# Fitting a nanobody to a thioredoxin-domain protein

The target is a thioredoxin domain-containing protein from Pseudomonadota, possibly one domain of a longer chain.

Target sequence: MRRRLFAGLVSLCLTTLAGAAQRERKPLLPAPRSLGDELAAALATGQPLLVLVSLEGCPWCKLVRESYLAPLRHGHALPVVQVDMGSRQALQDFAGAWRTHEEMVRAWRVDTAPTLLFFGRGAREVAPRLVGAAADFYGAYLEERLHRARGAVRP

Starting nanobody (VHH, 124 residues): DVQLVESGGGLVQAGGSLRLSCAASGFTFSDYDMYWGRQAPGKGREWVSGIEWDDDSTAYASSVKGRFTISRDNAKNTLYLQMNNLKPEDTALYYCARAVFITARRSGGFEYHWGQGTQVTVSS

Structure prediction before any mutation:
């Protein structure tokens, strides 16, 4: 063993991780202010609106957000927003009414995070939702569902 | 302990066929969805095919549909992949997997138990 710095490195790492965690609290995916506006913007580009229903501390939610959705939003302008299960944060629903995130989750009857919803014209789901996640195969499922949803929203 | 042992890989010419087997032990085989995946050198693991436990419904990746057939024999605790019309692009380490959906509070996802894999090499 080269050194006996585990306690010091852990304390310094915890302080650094606390600082990094504070900085990384900024969401990788935005919460929507208005689902109607987000949908209209997505449809204007010929794309569905994707809604990730996420839960704090959910490792599968972290996988989906960080490994799949955030890169696609950043690199390919994928219209995707995050709604937080159990959150009282406000948003406007597709009809412009004020709701909380948890009220939207209940309205969509989402029981399990992560759940990825695909919305198209008329605020209808235009592909089957994706429930749960796994490291090895999520990308293939996502690609197939995007293909279907894009087909449904294009003329 | 869950154990999955693949066999039947090897070197084969393009256009040829192979049948992969996966011997399962340590769990009630007939109660689980089973999957085949593959990993080519320098690439990520790719889903190939799956078979559902309750009605043997099957699904295939588009790259193998019509060429590969998944099947199972619950009496022998064995999963199979019949691979026909093999292409150089099918060269990979092939794994079988048991899939389990895990729920924790209001969150959930799949956990896979993988075998060690069997090498398939398709020469042109």
């Amino acid at each position: 063993m080269r050194r006996r710095l585990f306690a010091g490195l852990v304390s310094l790492c915890l302080t650094t991780l606390a600082g990094a965690a504070q900085r990384e609290r900024k969401p990788l995916l935005p919460a929507p202010r208005s689902l109607g506006d987000e949908l209209a913007a997505a449809l204007a580009t010929g794309q569905p609106l994707l809604v990730l229903v996420s839960l704090e501390g959910c490792p599968w939610c972290k996988l989906v957000r960080e490994s799949y959705l955030a890169p696609l939003r950043h690199g390919h302008a994928l219209p995707v927003v995050q709604v937080d299960m159990g959150s009282r944060q406000a948003l406007q629903d597709f009809a412009g009414a004020w709701r909380t995130h948890e009220e939207m989750v209940r309205a969509w009857r989402v029981d399990t995070a992560p759940t990825l919803l695909f919305f198209g014209r008329g605020a209808r789901e235009v592909a089957p939702r994706l429930v749960g996640a796994a490291a090895d195969f999520y990308g293939a499922y996502l690609e197939e569902r995007l293909h279907r949803a894009r087909g449904a929203v294009r003329p | 302990d869950v154990q999955l042992v693949e066999s039947g890989g090897g070197l084969v010419q393009a256009g040829g066929s192979l049948r992969l087997s996966c011997a399962a032990s340590g769990f009630t085989f007939s109660d689980y969805d089973m999957y085949w995946g593959r990993q080519a050198p320098g690439k990520g693991r790719e889903w190939v095919s799956g078979i559902e436990w309750d009605d043997d419904s099957t699904a295939y990746a588009s790259s193998v549909k019509g060429r590969f057939t998944i099947s199972r024999d619950n009496a022998k605790n064995t999963l199979y992949l019949q691979m026909n019309n093999l292409k150089p692009e099918d060269t990979a380490l092939y794994y079988c997997a048991r899939a389990v959906f895990i729920t924790a509070r209001r969150s959930g996802g799949f956990e896979y138990h993988w075998g060690q894999g069997t090498q398939v090499t398709v020469s042109s």

The site on the target combines loop residues, including L55, C58, M85, D111 to P114, V131 to A134 and F137, with helical ones, W60 and a stretch from A140 to R148. Nanobody residues are numbered sequentially, without an antibody scheme. All the structures and binding outcomes here come from computation, and none is measured.

## 1. G108S

The G108S variant's affinity is estimated to be lower than that of the starting design. G108, in the binder's CDR3, makes a main-chain hydrogen bond with the backbone of target A113. With serine there, the nanobody cannot be placed reliably. Two backbones this close may leave no room for a side chain, and glycine stays.

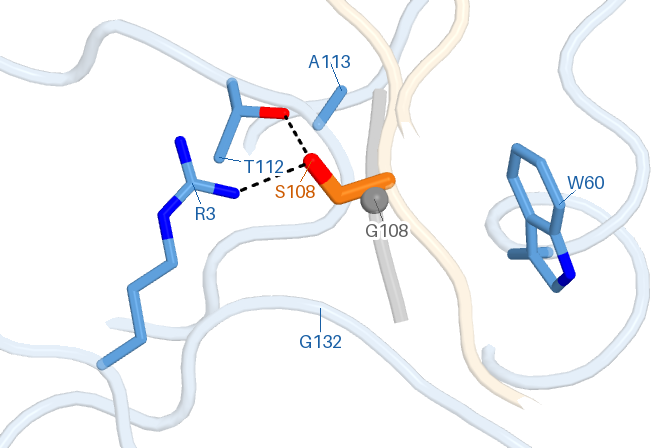
G108S, with the old residue in gray, the new in orange, and target residues including W60, T112, A113 and G132 in blue. Throughout, dashed lines are the polar contacts of just the one model drawn; some don't hold up in repeat predictions, and the text doesn't count them.

## 2. G108A

Checked in silico, G108A looks like a downgrade. Where glycine pairs with target A113, alanine gives no dependable binding mode. Even a methyl group is unwelcome, suggesting either tight space or a backbone conformation that only glycine adopts easily.

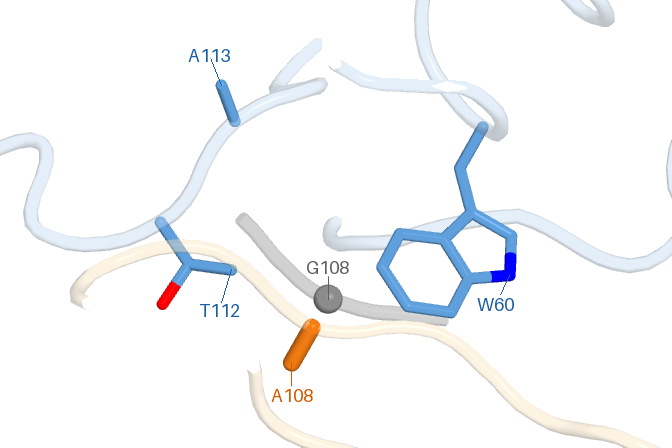
G108A laid onto the earlier pose, beside target W60, T112 and A113.

## 3. S107W

The S107W variant's predicted binding underperforms the starting design. This CDR3 serine rests against target C58 and W60. Tryptophan offers much more surface, but leaves the complex uncertain, plausibly because the indole cannot fit where serine does.

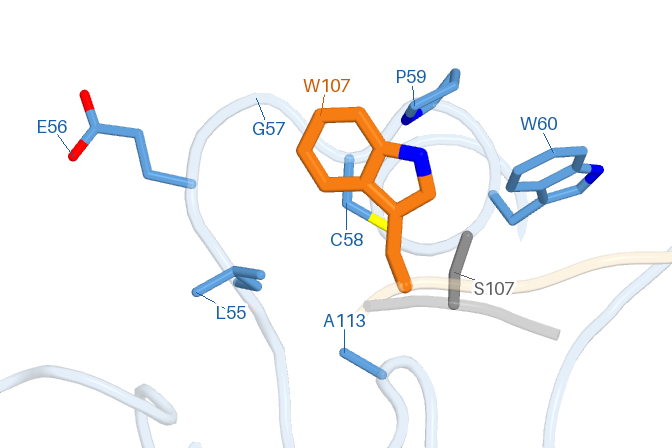
S107W near target L55, C58, P59 and W60.

## 4. S107M

Estimated affinity for S107M is lower than for the starting design. Serine's fit against target C58 and W60 again gives way to an unreliable placement. Methionine is flexible but long, so size is a likely problem in both swaps. Serine is kept.

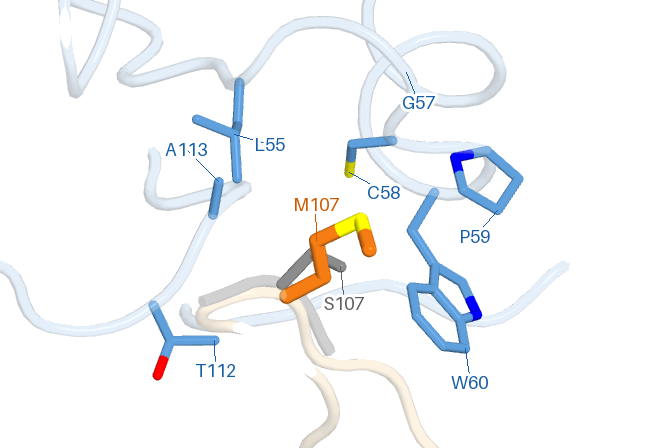
S107M near target L55, C58, W60 and A113.

## 5. G109H

In the calculation, G109H looks like an upgrade. This CDR3 glycine only grazes target W60, G132 and A133, whereas histidine packs against W60 and A133 and hydrogen-bonds to W60. Binder G108 also gains a backbone bond to target A133.

These gains apparently outweigh the loss of binder R106's salt bridge to target E102 and of binder S107's packing on W60. H109 is carried forward.

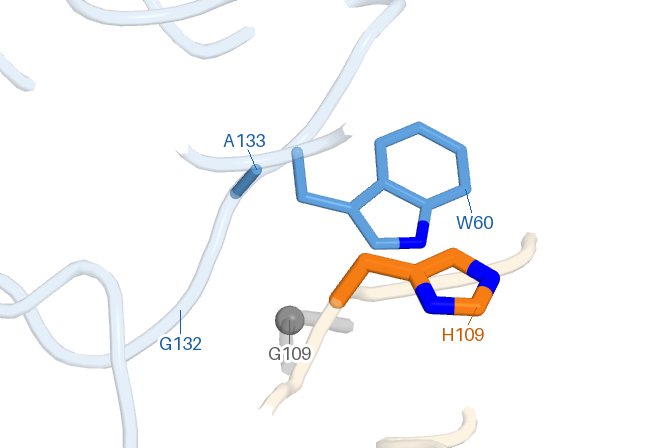
G109H with target W60, G132 and A133.

## 6. Y35I

The Y35I variant's modelled binding far outperforms the best design so far. Y35, in CDR1, starts out against target F137, but in the H109 design it lies against target L5. Isoleucine recovers the F137 contact. In the binder framework, W47 now meets target E144 and S62 hydrogen-bonds to target E143.

A compact hydrophobic side chain suits a phenyl ring, and may let the nanobody's body settle against the helix. I35 is kept.

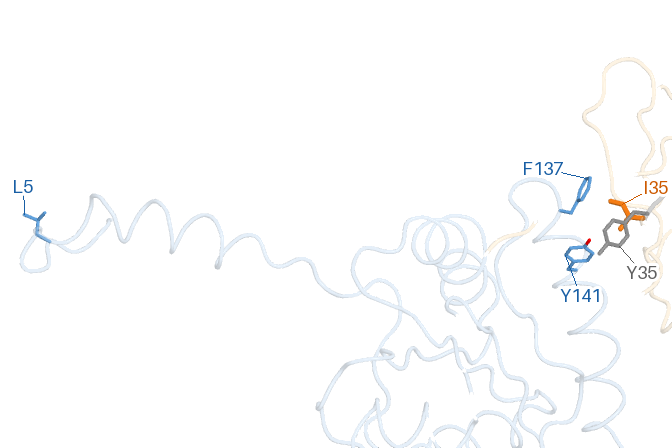
Y35I with target L5, F137 and Y141.

## 7. G108W

The G108W variant's affinity is estimated to be far below that of the best design so far. Glycine now bonds to the backbones of both target A113 and A133, and tryptophan yields no trustworthy complex. A large ring probably keeps CDR3 from lying between those two loops.

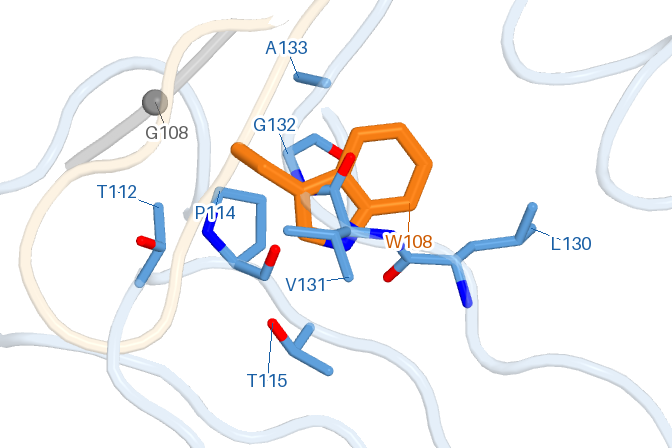
G108W laid onto the earlier pose, among target T112, P114, V131, G132 and A133.

## 8. F101L

F101L comes out of the calculation as an improvement. The CDR3 phenylalanine lies against target T112, V131 and G132, while leucine only brushes the last two. Binder W47, S62 and Y112 also lose their respective contacts with target E144, E143 and A134. The contacts do not explain the gain, but L101 goes forward.

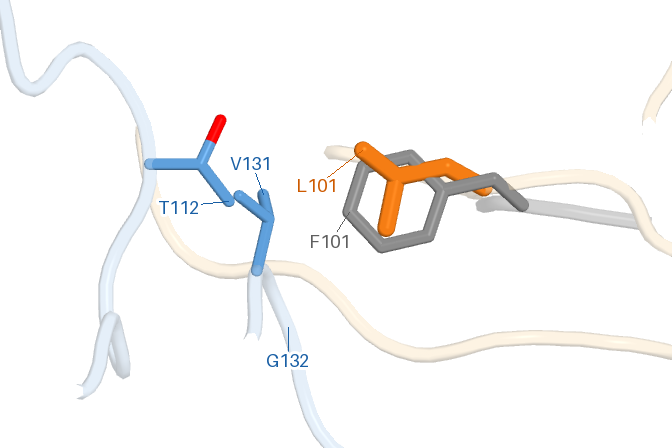
F101L with target T112, V131 and G132.

## 9. S107G and H109G

With S107G and H109G together, predicted binding falls far short of the best design so far. The swaps remove the serine against target C58 and the histidine against target W60 and A133, and no reliable arrangement emerges. Three consecutive glycines may also make the loop too mobile. The loss cannot be divided between the swaps, and neither is kept.

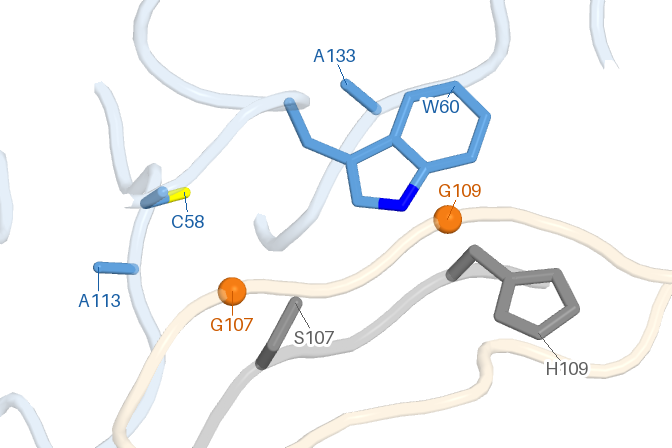
S107G and H109G with target C58, W60, A113 and A133.

## 10. S107V

The S107V variant's estimated affinity is close to that of the best design so far. Valine keeps serine's contact with target C58 and adds packing on target W60, without evident benefit. Set beside methionine and tryptophan, this suggests room for a small side chain, polar or not. Serine remains.

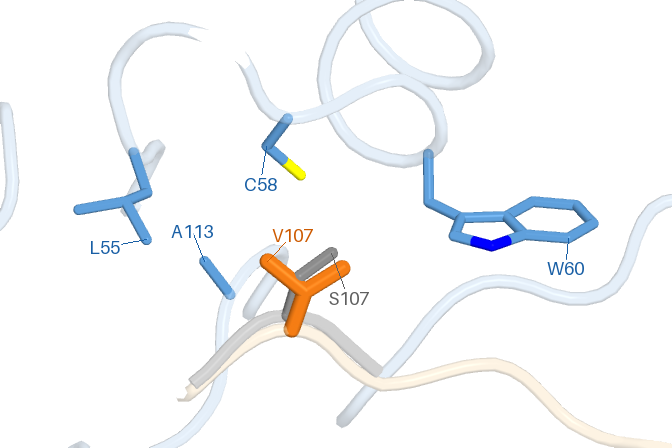
S107V with target L55, C58, W60 and A113.

## 11. I35N and Y112R

Checked in silico, I35N with Y112R looks like a large downgrade. Binder I35 and Y112, the latter in CDR3, both pack against target F137. Asparagine still touches that ring and hydrogen-bonds to target Y141, but arginine leaves it for a salt bridge with target D136, and the nanobody shifts.

The new polar contacts seem a poor trade for hydrophobic cover around F137, though neither swap is tested alone. Both are dropped.

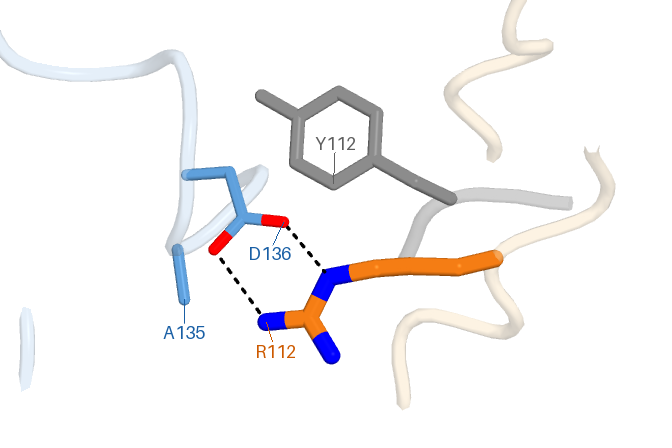
Y112R with target A135 and D136, the old binder laid onto the new pose.

## 12. L101I

In the model, L101I underperforms the best design so far. Leucine skims target V131 and G132, whereas isoleucine packs against V131 and the binder moves on the target. Branching next to the backbone may strain CDR3, although the contacts themselves show no clear penalty.

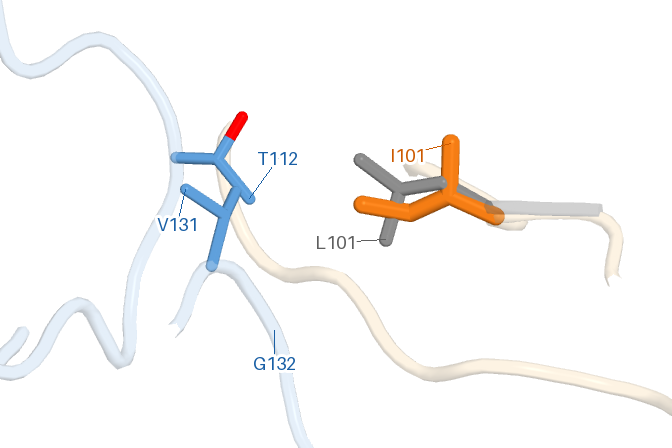
L101I with target T112, V131 and G132.

## 13. G108F

Affinity with G108F is estimated to be much lower than that of the best design so far. Glycine's backbone pairing with target A113 and A133 gives way to an uncertain placement. As with tryptophan, crowding is the likely cause.

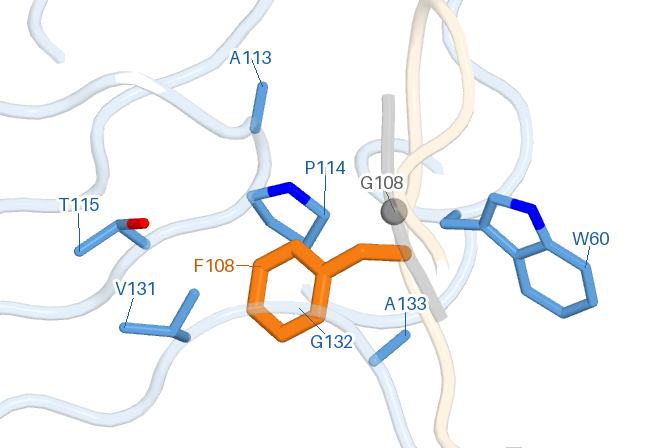
G108F laid onto the earlier pose, among target W60, A113, P114, G132 and A133.

## 14. R105N and F110M

Computed together, R105N and F110M look like an upgrade. At CDR3 position 105, arginine and asparagine alike scarcely reach target L55. At 110, methionine preserves the backbone bond to target A133 and adds packing on target A134, perhaps because a flexible chain follows this surface better than a ring.

Elsewhere, binder L101 settles against target V131 and binder W47 regains target E144, while the hydrogen bond to target Y141 passes from W47 to binder Y112. Both swaps are carried forward, and neither can be credited alone.

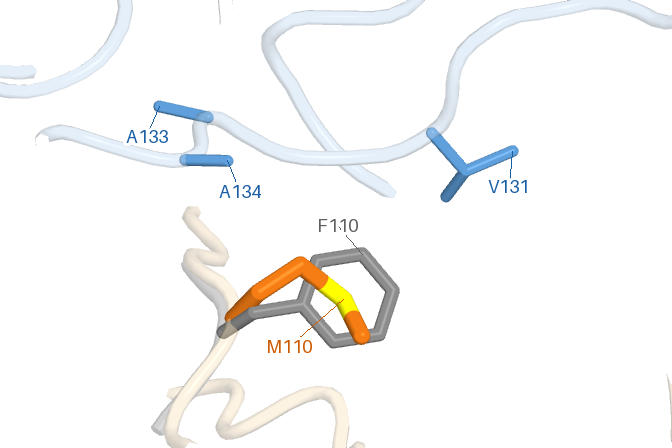
F110M with target V131, A133 and A134.

## 15. R106Q and G108L

The variant with R106Q and G108L is predicted to trail the best design so far by a wide margin. Binder R106 lies against target L55 and M85 and bonds to the backbone of target A113, while G108 bridges A113 and A133. After the swaps, there is no credible placement. Leucine at 108 could suffice, given the other swaps there, so this says little about glutamine at 106.

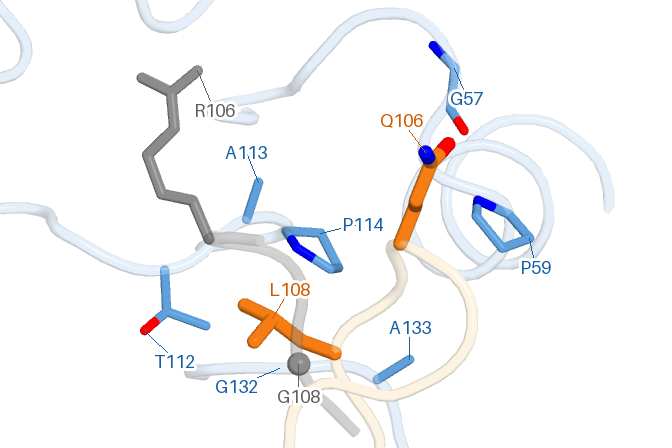
R106Q and G108L laid onto the earlier pose, near target G57, P59, A113 and A133.

## 16. L101I

On the background containing N105 and M110, L101I has a lower estimated affinity than the best design so far. This time both leucine and isoleucine pack against target V131, so the contacts do not separate them. The repeated result suggests that side-chain shape matters, and leucine stays.

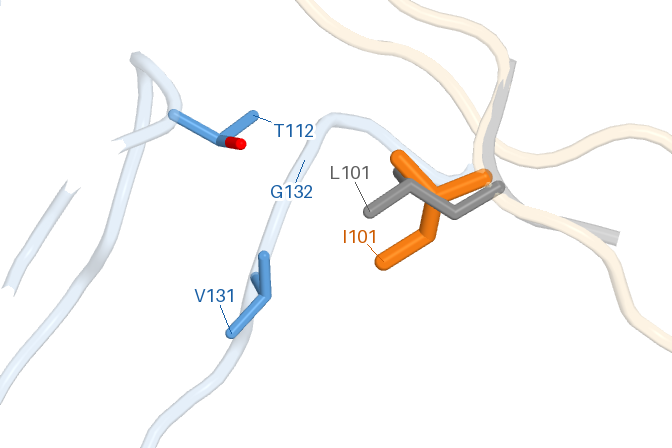
L101I beside target T112, V131 and G132.

## 17. H109D

Checked in silico, H109D looks like a large step down. Aspartate still touches target W60, but loses histidine's hydrogen bond to it and the packing on target A133. Binder S107, M110 and Y112 lose their respective contacts with target C58, A134 and Y141.

New contacts from binder R45 to target F137 and binder W47 to target Y141 do not appear to compensate. A carboxylate is probably costly to bury against this largely nonpolar patch.

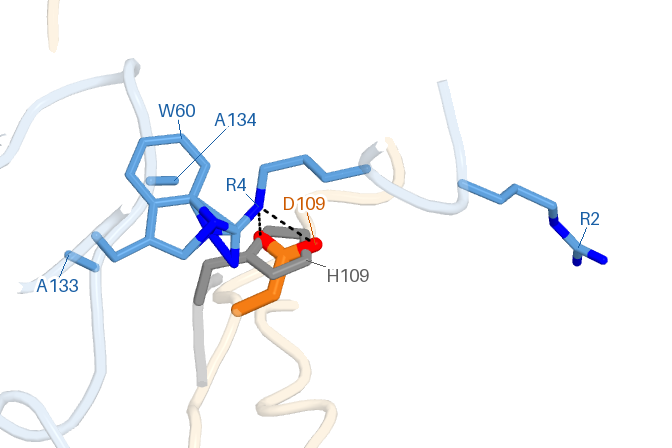
H109D with target R2, R4, W60, A133 and A134.

## 18. H109Y

The H109Y variant's computed binding underperforms the best design so far. Tyrosine keeps the packing on target W60, but lacks histidine's hydrogen bond and its contact with target A133. An aromatic ring seems to suit the spot better than aspartate does, yet histidine's smaller ring and its nitrogens appear the closer match.

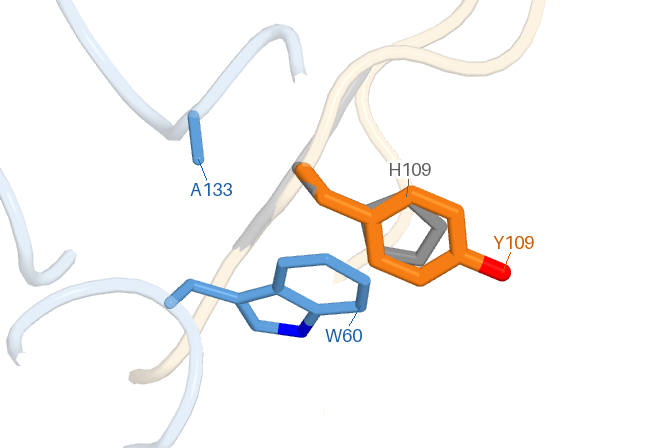
H109Y with target W60 and A133.

## The resulting nanobody

The best design overall is design 14, which carries Y35I, F101L, R105N, G109H and F110M. It is predicted to bind far better than the start, and its interface is modelled with confidence.

Final sequence: DVQLVESGGGLVQAGGSLRLSCAASGFTFSDYDMIWGRQAPGKGREWVSGIEWDDDSTAYASSVKGRFTISRDNAKNTLYLQMNNLKPEDTALYYCARAVLITANRSGHMEYHWGQGTQVTVSS

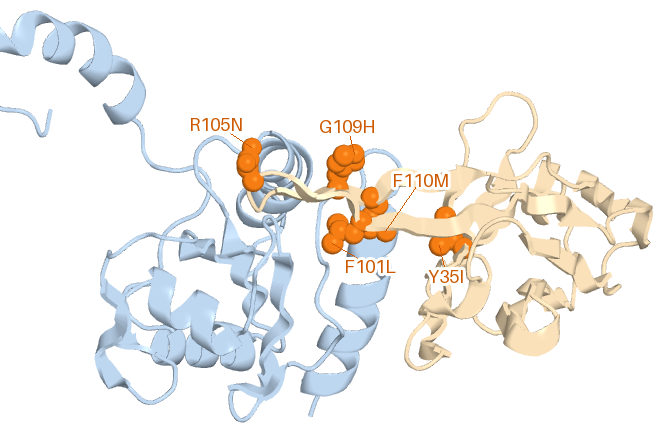
The whole final complex, with the target pale blue, the binder pale orange and side chains that differ from the start as orange spheres.

## What this target wants from a binder

The predictions favor a CDR3 that pairs its backbone with two target loops: binder R106 and G108 bond to target A113, and binder G108 and M110 to target A133. Glycine is preferred at 108 over every replacement tried. Beside it, the models favor a small residue at 107, serine or valine, against target C58, and histidine at 109 against target W60 and A133.

Leucine is preferred to phenylalanine or isoleucine at binder 101, by target V131, for reasons the contacts leave open. Binder M110 reaches target A134, although its predicted benefit is seen only together with N105. Binder R106 covers target L55 and M85, but is never swapped alone.

The other center of the interface is target F137, surrounded by binder I35, W47, Y112 and W114. Here the predictions favor a compact hydrophobic residue at 35 among aromatic neighbors. Binder W47, T58, A59 and S62 extend the interface along the target helix from A140 to R148.

The predictions argue against any side chain at binder 108, bulk at 107, aspartate or tyrosine at 109, stripping 107 and 109 to glycine together, and trading the hydrophobic cover of target F137 for polar contacts.